Side-chain requirements for a nanobody against a bacterial killer protein

An exposed hydrophobic patch poses a problem of fit: a binder must cover its nonpolar side chains while accommodating the polar groups around them. The site considered here, on the bacterial plasmid maintenance system killer protein, presents isoleucine, methionine, leucine and proline on helices and adjoining loops, alongside glutamates and a serine. All structures and effects on binding described here come from computational prediction, not from experiment.

Target sequence: MTNFSVTLYVIRKGEEQELDKKYRDKRTEAFANGEFVSNFQGFSRQAEKRLEILEAATSKEILMMLPSNHFEALGGDRKSQYSIRINKQWRICFEWPDEEPKPFNIEITDYH

Starting nanobody sequence: EVQLVESGGGLVQPGRSLTLSCAASGFTSNVMGMGWYRQAPGKQRELVAAIDSQGFIIADSVKGRFTISRDNAKNSIYLQMNSLRPEDTALYYCARLVKLRSGRFERVWGQGTQVTVSS

Structure prediction before any mutation:
């Protein structure tokens, strides 16, 4: 039952979780590709650093080891998501099932 | 390459304290953070405390009883364990998070030091 490789296709877990994307939204994807995103201008260096840390991590346990991440498992309507903080107002939210080698549905969002 | 040497473990009675030390030797310029993990028999290894340049965290299971500190001059971290309980019995590992030349992060582990809390 392992024809789901550790790639980004998590079909058997949720009927609504179809094809997973690396980035959840267009502005996060644009920012990650080096494009200007006006909403992120005031904290772009902080966001870039935190995004690099997230993408360099080989597991979510690695993220827990850096206190500055403020790693958190989210609840409510974001159950199954995790976050690391960019600053007091902004976070990077993502999904990372235990078997996956990388996070997906990455989103820079105002989560105050 | 980084070598980590833990010390300070032992057998203690419930309610007592221990201080664990972890000294690092070798090249350290790529270290992002350090921490303590523990593994009890039959359980998964779990993070107990971590420290980086911006602050520290303590696991909820030991909050209020354990603290972590760092001595940059000695390249060392310490875990102060107060009010020890039998459930704290475990092999305690020091770990460093390092950034490889590839850009990936990797944990480097010490050998571990045993803490046994028993009457």
């Amino acid at each position: 039952m392992t024809n789901f490789s550790v790639t980004l296709y998590v079909i058997r877990k949720g009927e609504e979780q179809e094809l997973d994307k690396k980035y959840r939204d267009k502005r996060t994807e644009a920012f990650a590709n080096g494009e200007f995103v006006s909403n992120f201008q005031g904290f772009s260096r902080q966001a870039e650093k935190r995004l690099e840390i997230l993408e360099a991590a080989t597991s979510k346990e690695i993220l827990m080891m850096l206190p500055s991440n403020h790693f958190e498992a989210l609840g409510g309507d974001r159950k199954s998501q995790y976050s690391i903080r960019i600053n007091k107002q902004w976070r990077i939210c993502f999904e990372w099932p235990d078997e996956e080698p990388k996070p997906f549905n990455i989103e820079i969002t105002d989560y105050h | 390459e980084v070598q980590l040497v833990e010390s300070g473990g032992g057998l203690v009675q419930p309610g007592r304290s221990l201080t664990l030390s972890c000294a690092a030797s070798g090249f350290t310029s790529n270290v992002m953070g350090m921490g303590w993990y523990r593994q009890a028999p039959g359980k998964q290894r779990e993070l107990v405390a971590a420290i980086d340049s911006q602050g520290f965290i303590i696991a909820d299971s030991v909050k209020g009883r354990f603290t972590i500190s760092r001595d940059n001059a000695k390249n060392s971290i310490y875990l102060q364990m107060n009010s020890l309980r039998p459930e704290d019995t475990a092999l305690y590992y020091c770990a460093r998070l390092v950034k490889l030349r590839s850009g990936r992060f990797e944990r480097v582990w010490g050998q571990g030091t045993q803490v046994t809390v028993s009457s």

Numbering is sequential along each chain, and residues belong to the nanobody unless marked as the target's. Initially, CDR3 covers target I53, A56, I62, M65 and L66, CDR2 meets target M65, P67 and S68, and framework residues Y37 and L47 rest on target M65 and M64, respectively. Each trial is compared with the parent sequence, the best design up to that point.

Trial 1 makes the substitution F105R in CDR3, where phenylalanine lies against target I53, A56 and I62 and forms a backbone-to-backbone hydrogen bond with that alanine. The variant ranks far lower. It cannot be placed reliably on the target, probably because a charged group suits this nonpolar surface poorly.

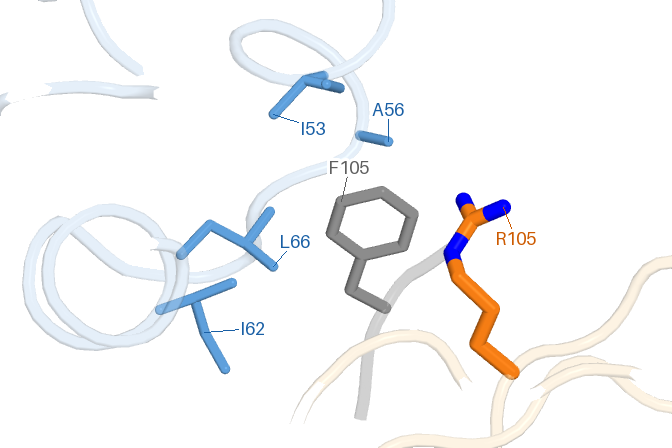
F105R is overlaid on the parent pose near target I53, A56, I62 and L66, with the old side chain gray, the new one orange and target residues blue. Dashes in these pictures mark polar contacts in a single prediction; only those that persist from model to model count as bonds in the text.

In trial 2, R107N replaces a CDR3 arginine that lies along target I62 and M65. Predicted affinity decreases. Asparagine reaches only target I62, and D52 loses its hydrogen bonds to target S68. The shorter side chain apparently covers too little of the helix.

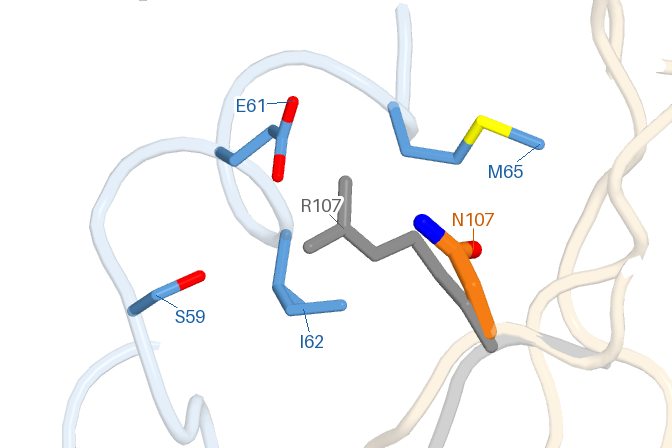
R107N is shown with target S59, E61, I62 and M65.

Trial 3 introduces G33A in CDR1, at a glycine that grazes target M65 and L66. This design ranks higher and becomes the parent sequence. Alanine also brushes target P67, while D52 gains a contact with target L66 and L97 loses one. The methyl group may fill a small gap or steady the loop.

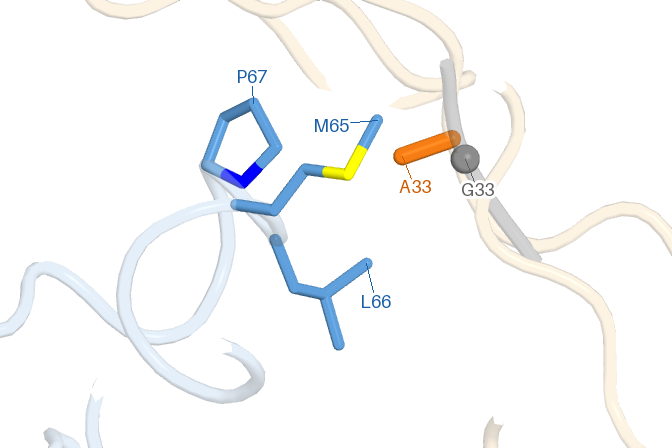
G33A is shown with target M65, L66 and P67.

Trial 4 tests F105L, removing a ring that now contacts target I53, A56, A57 and I62. Predicted affinity increases, and the substitution is kept. Leucine retains the backbone hydrogen bond and the contacts with target A56 and I62, while M32 of CDR1 comes to rest on target I53. A smaller hydrophobic residue may let the neighboring loop settle closer.

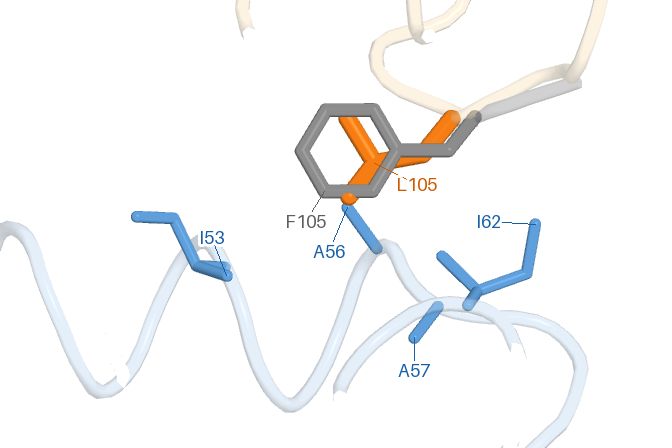
F105L appears beside target I53, A56, A57 and I62.

Trial 5 combines A50G/I57N/R104S. In CDR2, A50 contacts target M65 and P67, and I57 shares that proline; in CDR3, R104 skims target A56 and T58. The ranking is essentially unchanged, and the parent sequence stays. G50 makes only faint contact, N57 and S104 keep their predecessors' partners, and L97 regains target L66. Small gains and losses may cancel.

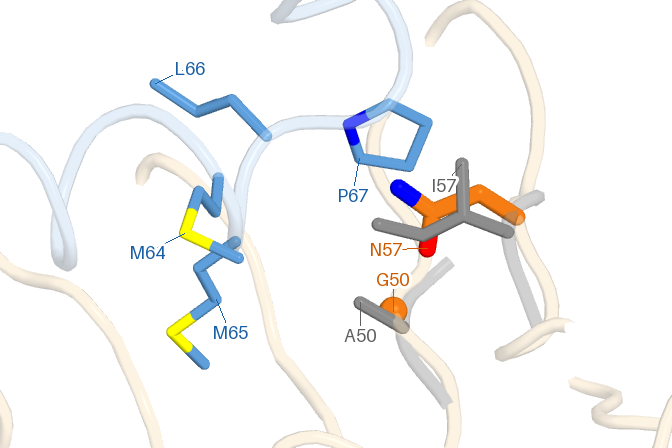
I57N and A50G are shown with target M64, M65, L66 and P67.

In trial 6, G35E alters a CDR1 glycine in marginal contact with target M65. The variant ranks far worse, and no dependable binding arrangement emerges. Glutamate probably forces both bulk and charge into a confined space beside the methionine.

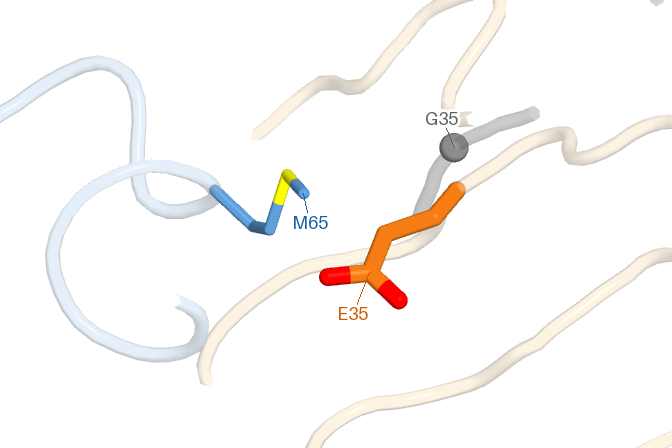
G35E is shown with target M65.

Trial 7 applies Q54Y/G55F/L105W. Beforehand, Q54 rests on target S68, G55 grazes target P67, and L105 contacts target A56 and I62. Predicted affinity decreases sharply. The complex has no reliable geometry, which suggests crowding by the aromatic rings, although no single substitution can be blamed.

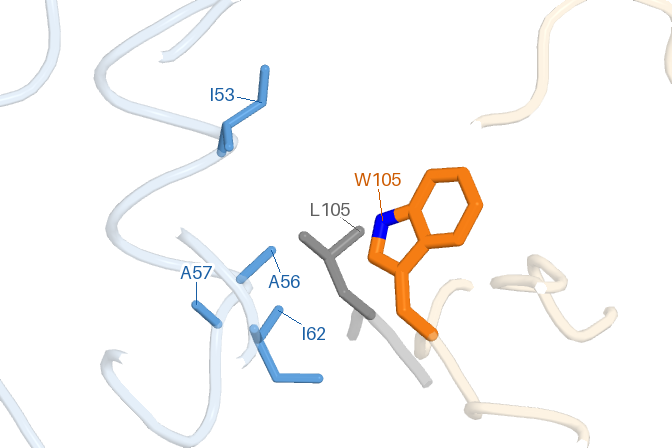
L105W is overlaid on the parent pose near target I53, A56, A57 and I62.

Trial 8 makes I51V/R96V/R104P, at residues that only brush the surface: I51 at target P67, R96 at target M65, and R104 at target A56 and T58. The combination ranks better and is carried forward. The new residues remain peripheral, but L47 gains contacts with target M64 and M65 and L97 with target L66, while I57 leaves target P67. The benefit may be indirect, through loop shape, and cannot be assigned to one substitution.

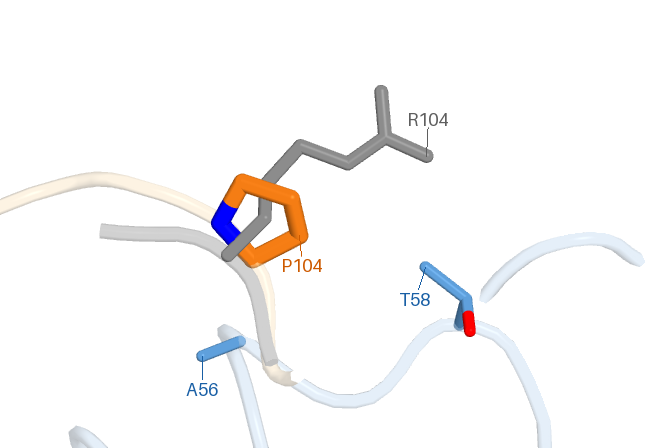
R104P appears beside target A56 and T58.

In trial 9, R101K exchanges a CDR3 arginine that lightly touches target E52. Predicted affinity holds about level, and the substitution is not retained. Lysine finds no consistent partner, suggesting that this position contributes little.

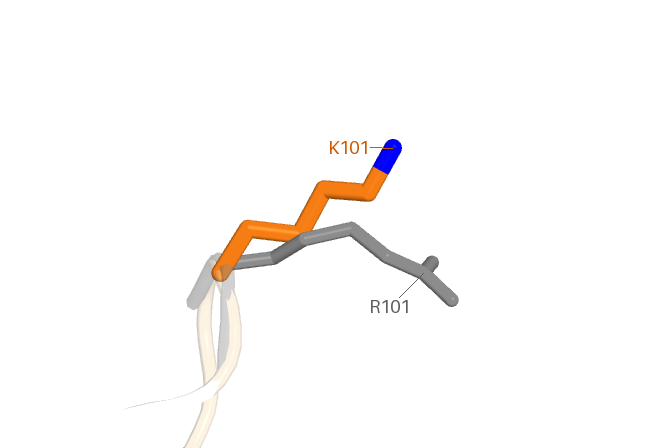
R101K is shown with no target residue close enough to draw.

Trial 10 tests G55L at the CDR2 glycine bordering target P67. It ranks far below the parent sequence. Leucine makes no stable contact and the nanobody shifts, separating A33, L47 and Q54 from target L66, M65 and S68, respectively. Glycine may permit a turn that larger residues disturb, which would also fit trial 7.

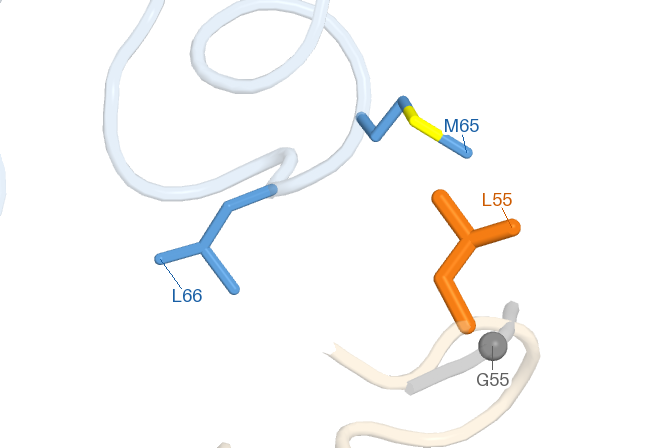
G55L is shown near target M65 and L66, with the parent overlaid on the variant's pose.

Trial 11 introduces R107W, where arginine now forms a salt bridge with target E61 besides covering target I62 and M65. A large decrease in predicted affinity follows. Tryptophan keeps the nonpolar contacts but loses the salt bridge, and L47 parts from target M64 and M65. Together with R107N, this suggests that the position needs both reach and positive charge.

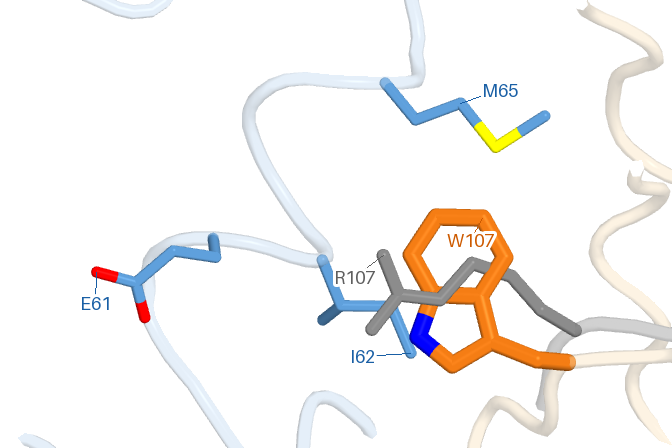
R107W is shown with target E61, I62 and M65.

In trial 12, L105Y replaces the leucine seated against target A56, A57 and I62. The design ranks much worse. Tyrosine preserves the backbone hydrogen bond and reaches target I53, but M32 loses target I53 and L66, and A33 also loses the latter. The ring plausibly displaces CDR1, and its hydroxyl may be hard to accommodate among nonpolar groups.

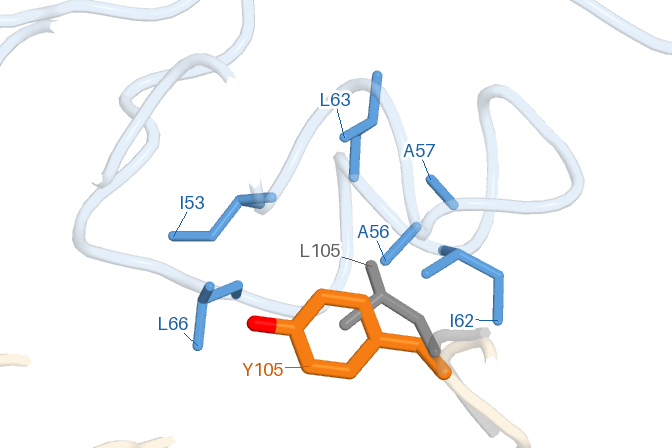
L105Y appears among target I53, A56, A57, I62, L63 and L66.

Trial 13 makes A50V, enlarging the alanine that meets target M65 and P67. The variant ranks lower. Valine keeps both partners, yet L47 loses target M64 and M65 and A33 loses target L66. Since glycine is tolerated within the combination of trial 5, excess bulk is the likely difficulty.

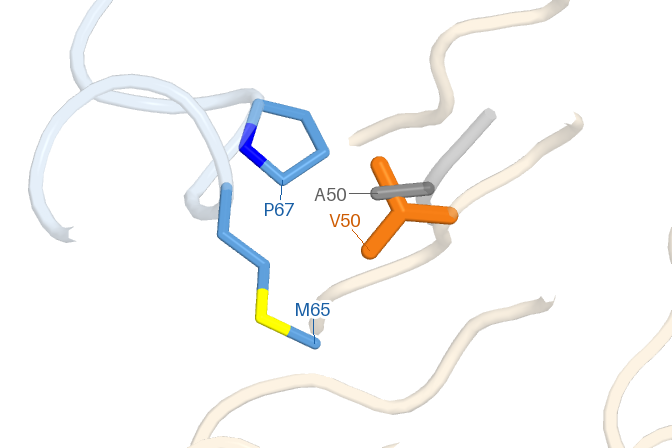
A50V is shown with target M65 and P67.

Trial 14 tests F56Y, at a CDR2 phenylalanine that scarcely reaches target P67. The two designs rank about equally, so the parent sequence stands. Tyrosine is just as peripheral, and its hydroxyl presumably has little bearing on the interface.

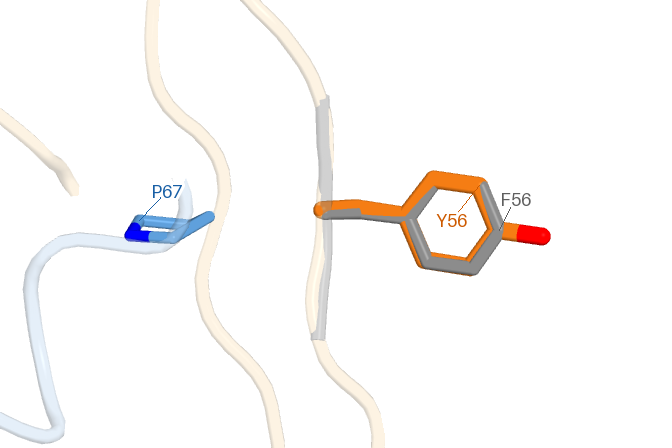
F56Y is shown with target P67.

In trial 15, L97I changes the CDR3 leucine that spans target I62, M65 and L66. Predicted affinity decreases. Isoleucine keeps these partners, and A95 and I57 gain contacts, but the R107 salt bridge disappears, as do the contacts of L47 with target M64 and D52 with target L66. Branching nearer the backbone may alter how the neighbors sit.

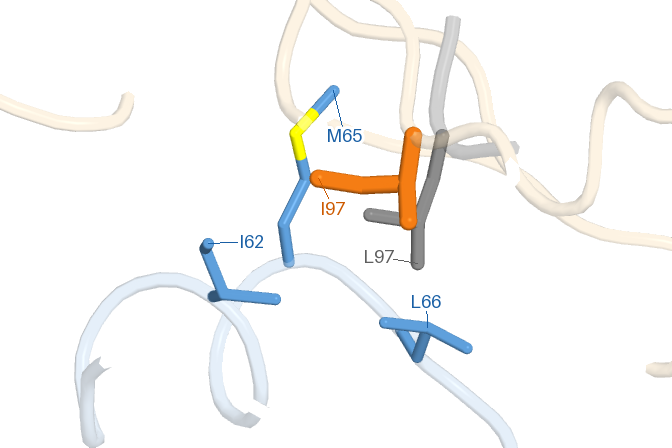
L97I appears beside target I62, M65 and L66.

Trial 16 combines D52S/Q54V/P104W. D52 lies against target L66 and P67 and hydrogen-bonds to both the backbone and side chain of target S68. Q54 touches the same serine, and P104 skims target A56 and T58. The variant ranks far lower and has no trustworthy placement. Loss of the aspartate's hydrogen bonds is a plausible cause, though this trial cannot separate the substitutions.

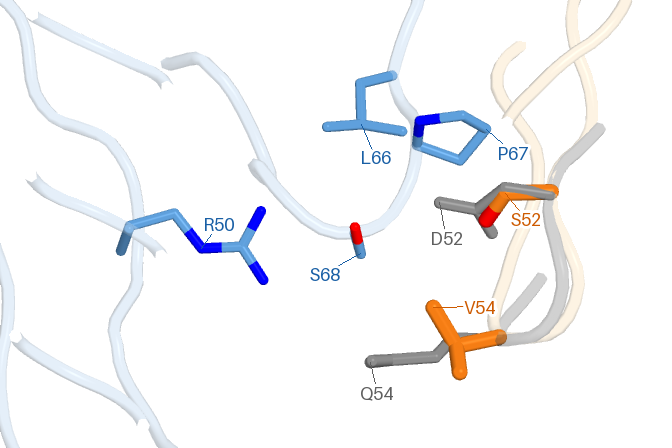
D52S and Q54V are overlaid on the parent pose near target R50, L66, P67 and S68.

Trial 17 applies D52S alone, removing the carboxylate that engages target S68. Predicted affinity decreases steeply, and the nanobody again cannot be positioned with confidence. This substitution thus suffices to disrupt the modelled complex, probably because serine is too short to reproduce the aspartate's hydrogen bonds.

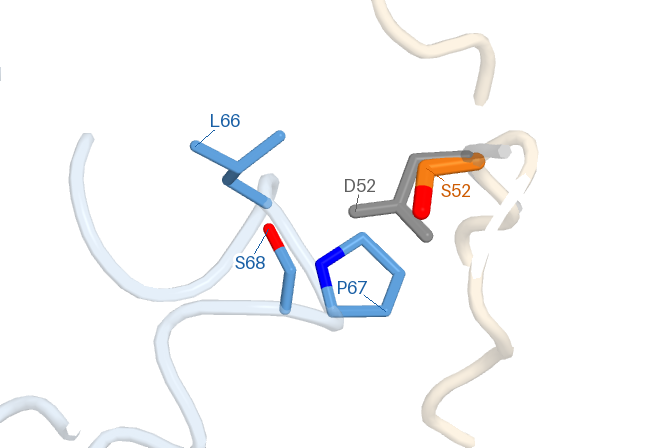
D52S is overlaid on the parent pose near target L66, P67 and S68.

The best design overall is that of trial 8, carrying G33A/I51V/R96V/R104P/F105L. It ranks far higher than the starting nanobody, and its interface is predicted with confidence.

Final sequence: EVQLVESGGGLVQPGRSLTLSCAASGFTSNVMAMGWYRQAPGKQRELVAAVDSQGFIIADSVKGRFTISRDNAKNSIYLQMNSLRPEDTALYYCAVLVKLRSGPLERVWGQGTQVTVSS

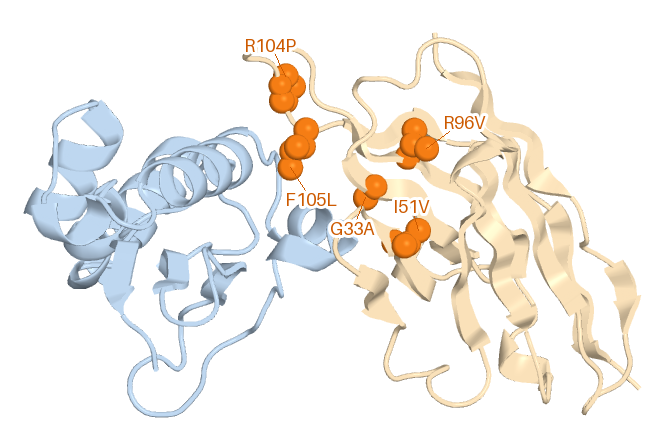
The final complex shows the target in pale blue and the nanobody in pale orange, with side chains that differ from the start as orange spheres.

For this target, the predictions favor a closely fitted nonpolar surface with polar anchors at its edges. Y37, L47, A50 and L97 surround target M65, while M32 and A33 cover target L66. Leucine is preferred over isoleucine at position 97, and over phenylalanine, tyrosine or arginine at position 105, whose backbone bonds to target A56. Aspartate at 52 secures target S68, and arginine at 107 pairs with target E61 while covering target I62 and M65. K99 forms a further salt bridge with target E52, although its importance is untested.

The predictions also favor small residues in CDR1 and CDR2: alanine at 33 and 50, and glycine at 35 and 55. Peripheral positions 56 and 101 tolerate conservative exchanges. The changes to avoid are new charge against the hydrophobic patch, bulk at the small positions, aromatic rings at 105 or 107, and shortening of the anchors at 52 and 107.